The target is the bacterial phosphocarrier protein HPr.

Target sequence: MTSRTADVMIVNKRGLHARAAAKFVGVARGFEAQLRVTRDGECADGRSIMDLLMLGAGPGISLTLTAEGADAPALVGALKALVESGFDEGE

Starting nanobody, numbered sequentially along the chain: EVQLVESGGGLVQPGRSLTLSCAASGFTISGYLVGWYRQAPGKQRELVAAIIDDVPLYADSVKGRFTISRDNAKNSIYLQMNSLRPEDTALYYCAIAKDSDIPDFSEEEFDYWGQGTQVTVSS

Backbone model:
Amino acid sequence: MTSRTADVMIVNKRGLHARAAAKFVGVARGFEAQLRVTRDGECADGRSIMDLLMLGAGPGISLTLTAEGADAPALVGALKALVESGFDEGE
Amino acid sequence: EVQLVESGGGLVQPGRSLTLSCAASGFTISGYLVGWYRQAPGKQRELVAAIIDDVPLYADSVKGRFTISRDNAKNSIYLQMNSLRPEDTALYYCAIAKDSDIPDFSEEEFDYWGQGTQVTVSS
């Protein structure tokens, strides 16, 4: 079982709001690995928009992505790119 | 003038299925945030399911049993409800948010609401 962990930081102005969480989950839907997202000990199902919103992650907040499965490295890489691009929100 | 009309509710036995429909008029639903809420007697209205940016989401209590979908050609939103339980008994509303850039899925973020269709699940 392949496992991959990465730390990422929220950079977009609106943070991990409903639309950003939808993009995150949308990317994750292309992969099969289990996905958890952690903020300061609070853990969210990375495939649940509602769980992600409950993290309350604004700009400058760091999250830990943890994936387990054969495609975990690809999943984490894709999500890291998405988060660090600011969820493609230009600002 | 935007109108949302729900249909498909009824009385069913536990374990059975229902399909709810929401027909929109006066507004093209394509590309907008759409959702289903429900309100049981004596409780607050709660989110059941929604579609944002073509990604569906579900309340934990219905995940795996309910499926939300949208048919843009018919300007309609659907909720397929399988394996119904007595706790699913409620008045079901469809809703649309004009501004899809919302902070959360609280009911005040939605601008258009139907009048609701009753679903009753009882032995």

Every structure and binding outcome here is computed, not measured.

## Candidate 1: Asp101Tyr and Pro103Thr

Problem: What happens when the binder's CDR3 loop takes Asp101Tyr and Pro103Thr?

Solution: The pair is predicted to strengthen binding and gives the new parent sequence. Tyr101 trades a salt bridge to target Arg14 and a hydrogen bond to target His17 for packing against both, a role suited to an aromatic ring. Thr103 rests against His17, which proline only grazed. Either substitution could be responsible.

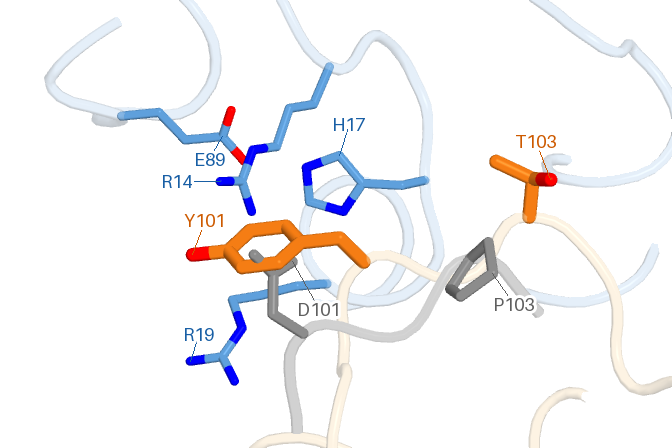
Asp101Tyr and Pro103Thr, with old side chains in gray, new ones in orange, and target Arg14, His17, Arg19 and Glu89 in blue. Only one of the repeated predictions is pictured each time, with dashes for its possible hydrogen bonds; the discussion ignores those that don't recur across predictions.

## Candidate 2: Leu57Val and Tyr101Gln

Problem: How does Leu57Val, in CDR2, fare alongside Tyr101Gln?

Solution: This combination is predicted to be damaging. In the parent sequence, which stays, Leu57 lies against target Ile49 and Met50, and Tyr101 against target Arg14 and His17. The candidate cannot be placed reliably on HPr, so its contacts offer no explanation.

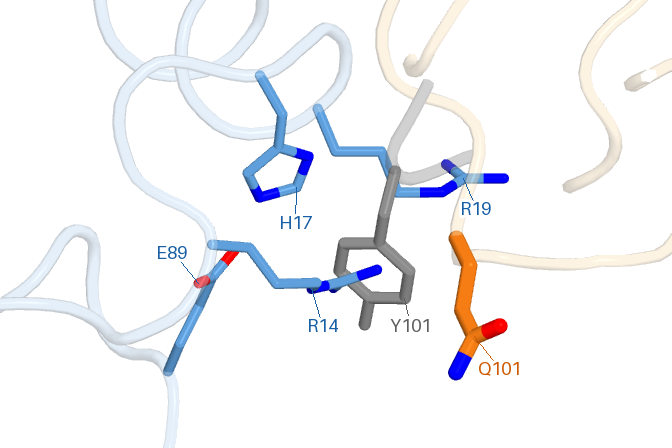
Tyr101Gln with target Arg14, His17 and Arg19.

## Candidate 3: Pro56Tyr and Tyr101Ile

Problem: What about Pro56Tyr in CDR2 with Tyr101Ile?

Solution: The result is computed to be unfavorable, and neither is kept. Ile101 still meets target Arg14 and His17, but Tyr56 finds no lasting partner where proline brushed target Arg29. Binder Val55, Leu57 and Thr103 each lose some packing, suggesting a looser fit overall.

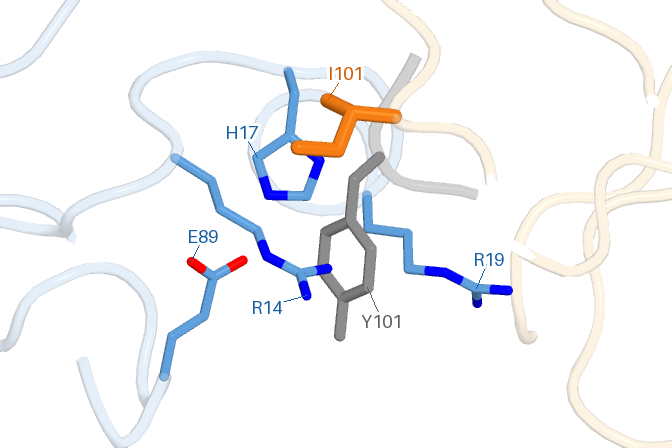
Tyr101Ile with target Arg14, His17 and Arg19.

## Candidate 4: Leu57Asp

Problem: What does a negative charge do in CDR2, through Leu57Asp?

Solution: It is predicted to be advantageous, and Asp57 joins the parent sequence. Leucine simply leaned on target Ile49 and Met50. Aspartate hydrogen-bonds to the backbone of both, nestles against target Ser48 and Ile49, and forms a salt bridge with target Arg29. Backbone NH groups at the start of a helix often lack partners, which may be why a carboxylate suits this seemingly greasy spot.

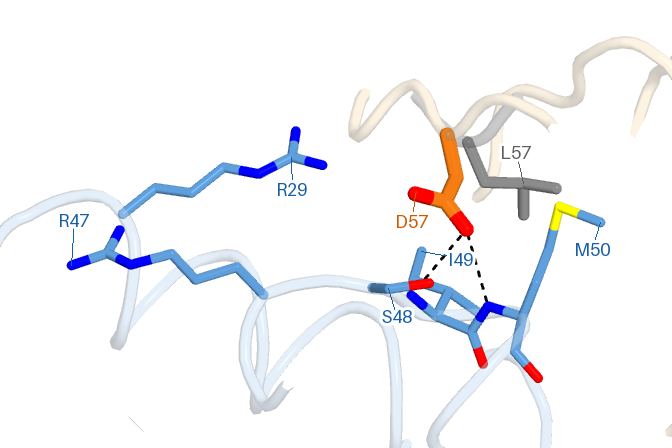
Leu57Asp with target Arg29, Ser48, Ile49 and Met50.

## Candidate 5: Ile102Ser

Problem: How does CDR3 respond to Ile102Ser?

Solution: Binding is predicted to weaken greatly, so Ile102 stays. Both residues make the same backbone-to-backbone hydrogen bond with target Ala18, and the contacts do not explain the loss. Perhaps isoleucine helps hold the loop's shape.

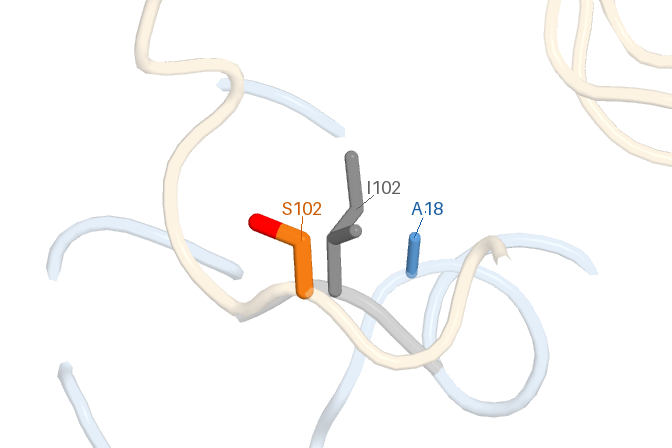
Ile102Ser with target Ala18.

## Candidate 6: Val55Ile and Asp57Ser

Problem: What follows from pairing Val55Ile with Asp57Ser in CDR2?

Solution: The pair is predicted to be tolerated, with no clear gain, and the parent sequence stands. Ser57 lacks the salt bridge but preserves the hydrogen bonds to the backbone of target Ile49 and Met50. The larger Ile55 adds target Gly26 and Arg29 to valine's contacts, possibly compensating.

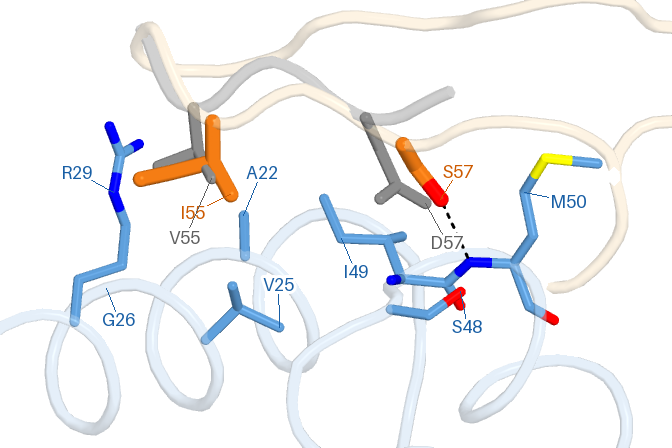
Val55Ile and Asp57Ser with target Val25, Gly26, Arg29, Ile49 and Met50.

## Candidate 7: Asp57Met and Tyr101Asp

Problem: What if Asp57Met accompanies Tyr101Asp, a return to the starting residue?

Solution: Together they are computed to be highly unfavorable and are dropped. Met57 touches target Ile49 and Met50 without aspartate's hydrogen bonds or salt bridge. Asp101 regains its salt bridge to target Arg14 but gives up the packing against target His17. Both losses may contribute.

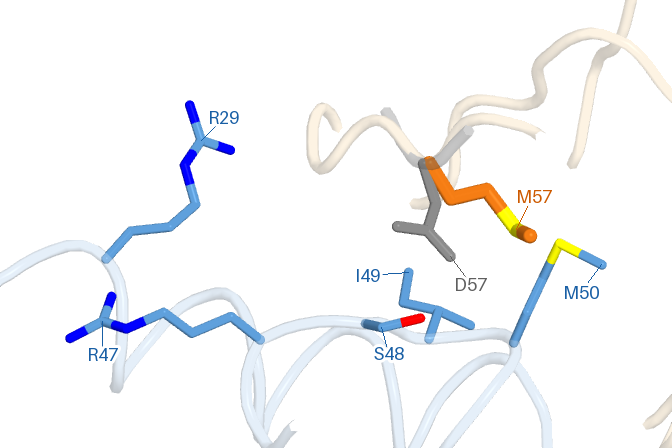
Asp57Met with target Arg29, Ile49 and Met50.

## Candidate 8: Asp53Arg and Tyr101Phe

Problem: How do Asp53Arg in CDR2 and Tyr101Phe play out?

Solution: They are predicted to be severely damaging, leaving the parent sequence in place. Asp53 formed a salt bridge with target Arg19, whereas Arg53 brings positive charge beside target Arg19 and Lys23. Phe101 retains tyrosine's packing, so repulsion is a plausible cause, though neither substitution is tested alone.

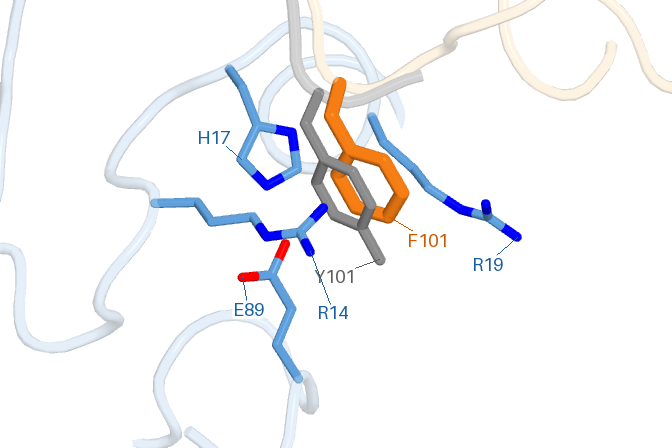
Tyr101Phe with target Arg14, His17 and Arg19.

## Candidate 9: Asp57Leu and Tyr101His

Problem: Where does Asp57Leu with Tyr101His lead?

Solution: The pair is predicted to weaken binding sharply and is set aside. Leu57 exchanges aspartate's polar bonds for packing alone. His101 hydrogen-bonds to target Arg14, but neither it nor binder Thr103 now rests on target His17, so both loops probably suffer.

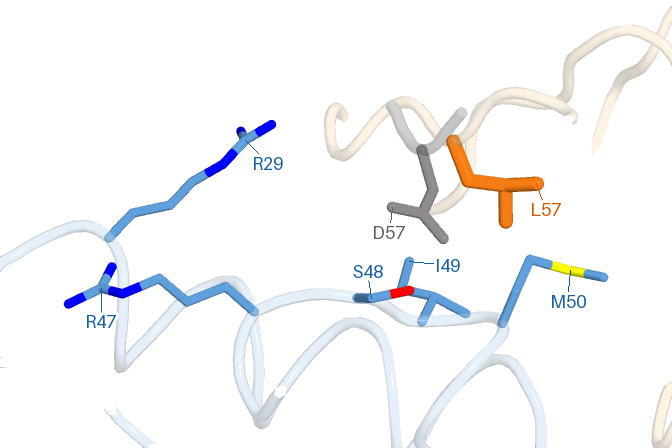
Asp57Leu with target Arg29, Ile49 and Met50.

## Candidate 10: Asp57Met

Problem: What does Asp57Met do by itself?

Solution: Alone it is computed to be unfavorable, and Asp57 remains. Methionine covers target Ile49 and Met50 but forfeits the bonds to their backbone and to target Arg29. The drop is smaller than in candidate 7, implying that Tyr101Asp carried its own cost there.

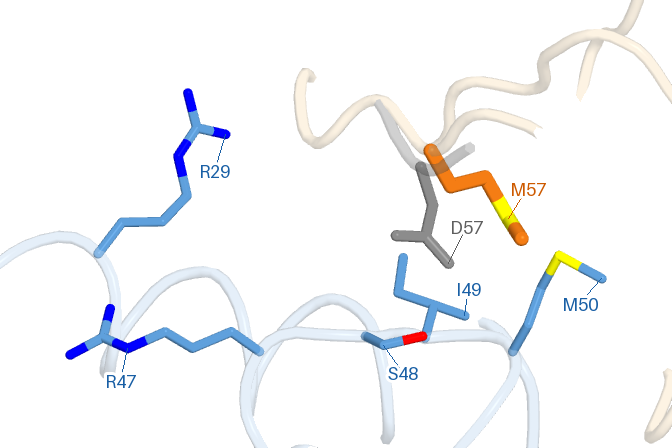
Asp57Met with target Arg29, Ser48, Ile49 and Met50.

## Candidate 11: Asp53Trp

Problem: What comes of adding a large aromatic ring with Asp53Trp?

Solution: It is predicted to be tolerated, without displacing the parent sequence. Tryptophan loses the salt bridge to target Arg19 but spreads across that residue and target Ala22 and Lys23. Meanwhile, binder Asp54 takes over Asp57's salt bridge to target Arg29. The wider packing may offset the lost charge pair.

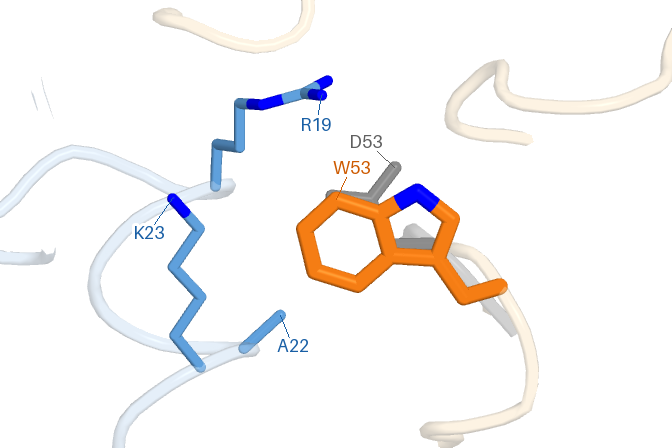
Asp53Trp with target Arg19, Ala22 and Lys23.

## Candidate 12: Ser100Leu and Asp104Ser

Problem: What is the effect of Ser100Leu and Asp104Ser in CDR3?

Solution: The pair is computed to be favorable, and both enter the parent sequence. Like serine, Leu100 lies against target Arg19 and shares a backbone hydrogen bond with it, while position 104 still only skims target Leu53. Binder Asp57 even loses its salt bridge, so the contacts leave the gain unexplained.

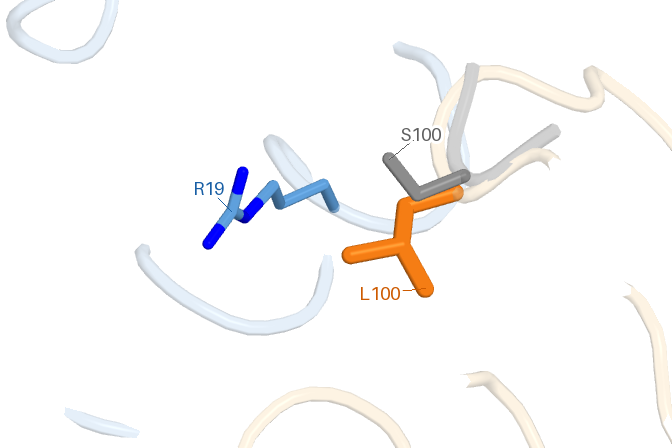
Ser100Leu with target Arg19.

## Candidate 13: Ile52Val and Glu109Lys

Problem: How does the binder take Ile52Val in CDR2 plus Glu109Lys in CDR3?

Solution: These substitutions are predicted to strengthen binding and are carried forward. Val52 keeps isoleucine's contacts with target Ala22 and Ile49 and adds Ala18. Binder Asp57 recovers its salt bridge to target Arg29 and hydrogen-bonds to target Ser48. The smaller valine may let CDR2 settle better. Position 109 has no stable contact with HPr before or after, but an indirect contribution remains possible.

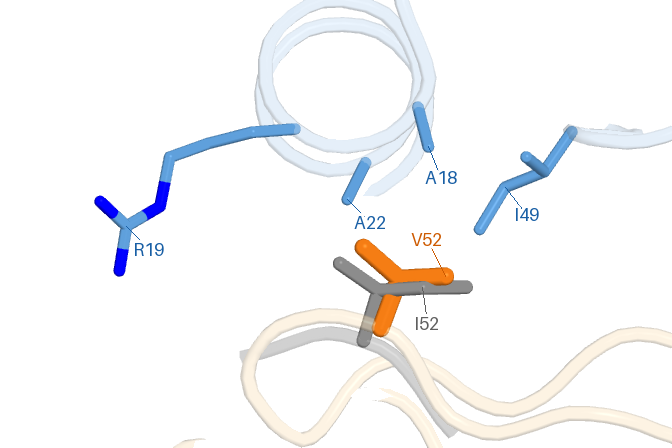
Ile52Val with target Ala18, Ala22 and Ile49.

## Candidate 14: Val55Thr and Asp57Thr

Problem: What do two threonines, Val55Thr and Asp57Thr, bring?

Solution: The computed effect is about neutral, so the parent sequence is unchanged. Thr55 holds target Val25 and Ile49 but loses Ala22. Thr57 gives up target Arg29 and Ser48 yet still bonds to the backbone of target Ile49 and Met50, which may be this position's main job.

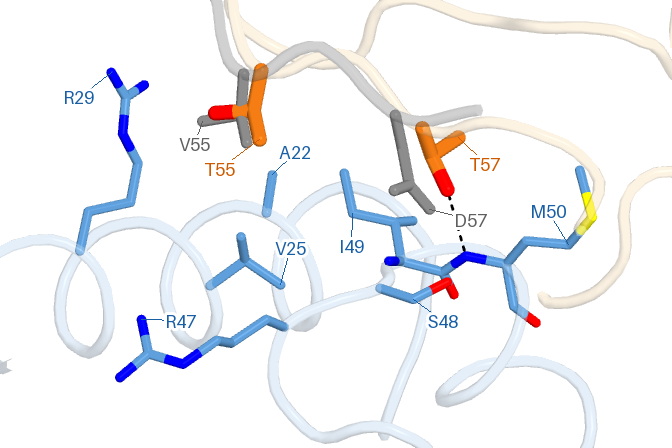
Val55Thr and Asp57Thr with target Ala22, Val25, Arg29, Ile49 and Met50.

## Candidate 15: Asp57Gln

Problem: How does another polar option, Asp57Gln, compare?

Solution: Glutamine is predicted to be damaging and is not adopted. It keeps the hydrogen bonds to the target backbone but loses the links to target Arg29 and Ser48, and binder Tyr101 parts from target Arg19. Since serine and threonine manage without the salt bridge, glutamine's extra length is a likelier cause than its missing charge.

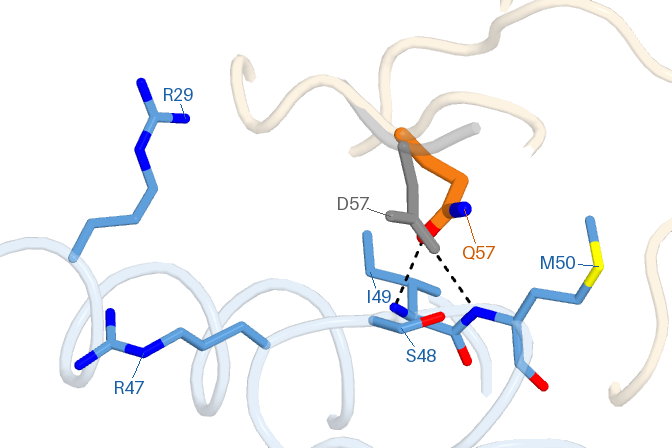
Asp57Gln with target Arg29, Ser48, Ile49 and Met50.

## Candidate 16: Pro56Glu

Problem: What happens when Pro56Glu adds an acid to CDR2?

Solution: It is predicted to be tolerated but offers no advantage, so Pro56 stays. Proline's backbone hydrogen-bonded to target Arg29, whereas Glu56 hardly reaches it, and binder Asp57 loses its salt bridge. The contacts do not show why these losses cost so little.

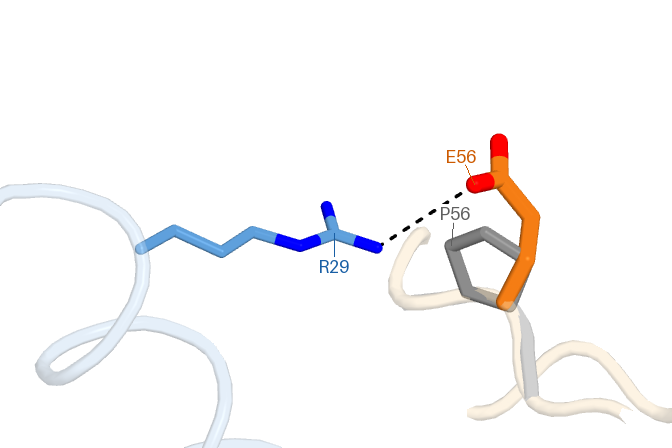
Pro56Glu with target Arg29.

## What HPr wants from a binder

The best design is candidate 13, predicted to bind far better than the starting nanobody. It carries Ile52Val, Leu57Asp, Ser100Leu, Asp101Tyr, Pro103Thr, Asp104Ser and Glu109Lys.

Final sequence: EVQLVESGGGLVQPGRSLTLSCAASGFTISGYLVGWYRQAPGKQRELVAAIVDDVPDYADSVKGRFTISRDNAKNSIYLQMNSLRPEDTALYYCAIAKDLYITSFSEEKFDYWGQGTQVTVSS

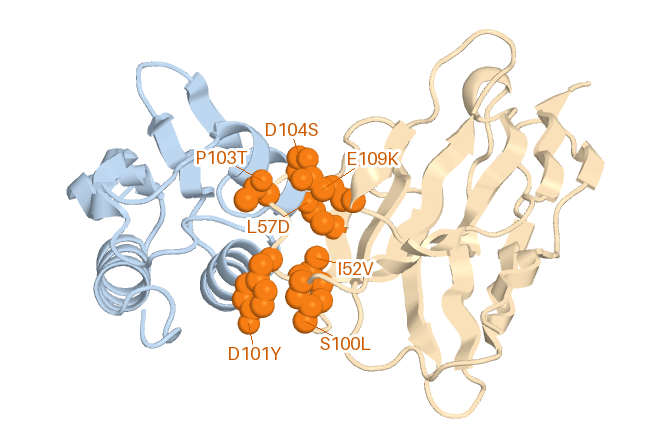
The final complex, with HPr in pale blue, the binder in pale orange, and side chains that differ from the start as orange spheres.

In CDR2, the predictions favor a short polar side chain at position 57 that hydrogen-bonds to the backbone of target Ile49 and Met50. Aspartate has the clearest support, while serine and threonine are tolerated alongside substitutions at 55. Compact residues at 52 and 55 suit the nonpolar patch of target Ala18, Ala22, Val25 and Ile49. Position 53 can meet target Arg19 with either an acid or a broad aromatic ring.

In CDR3, they favor Tyr101 against target Arg14, His17 and Arg19, with Thr103 also on His17, and Leu100 and Ile102 bonding backbone to backbone with target Arg19 and Ala18. Of these, only Ile102 is tested alone. Binder Phe105 and framework Leu47 add hydrophobic contact around target Met50 but are never varied.

The predictions argue against long or purely hydrophobic side chains at 57 and against serine at 102. With less certainty, because the evidence comes from paired substitutions, they also discourage positive charge at 53 and replacing Tyr101.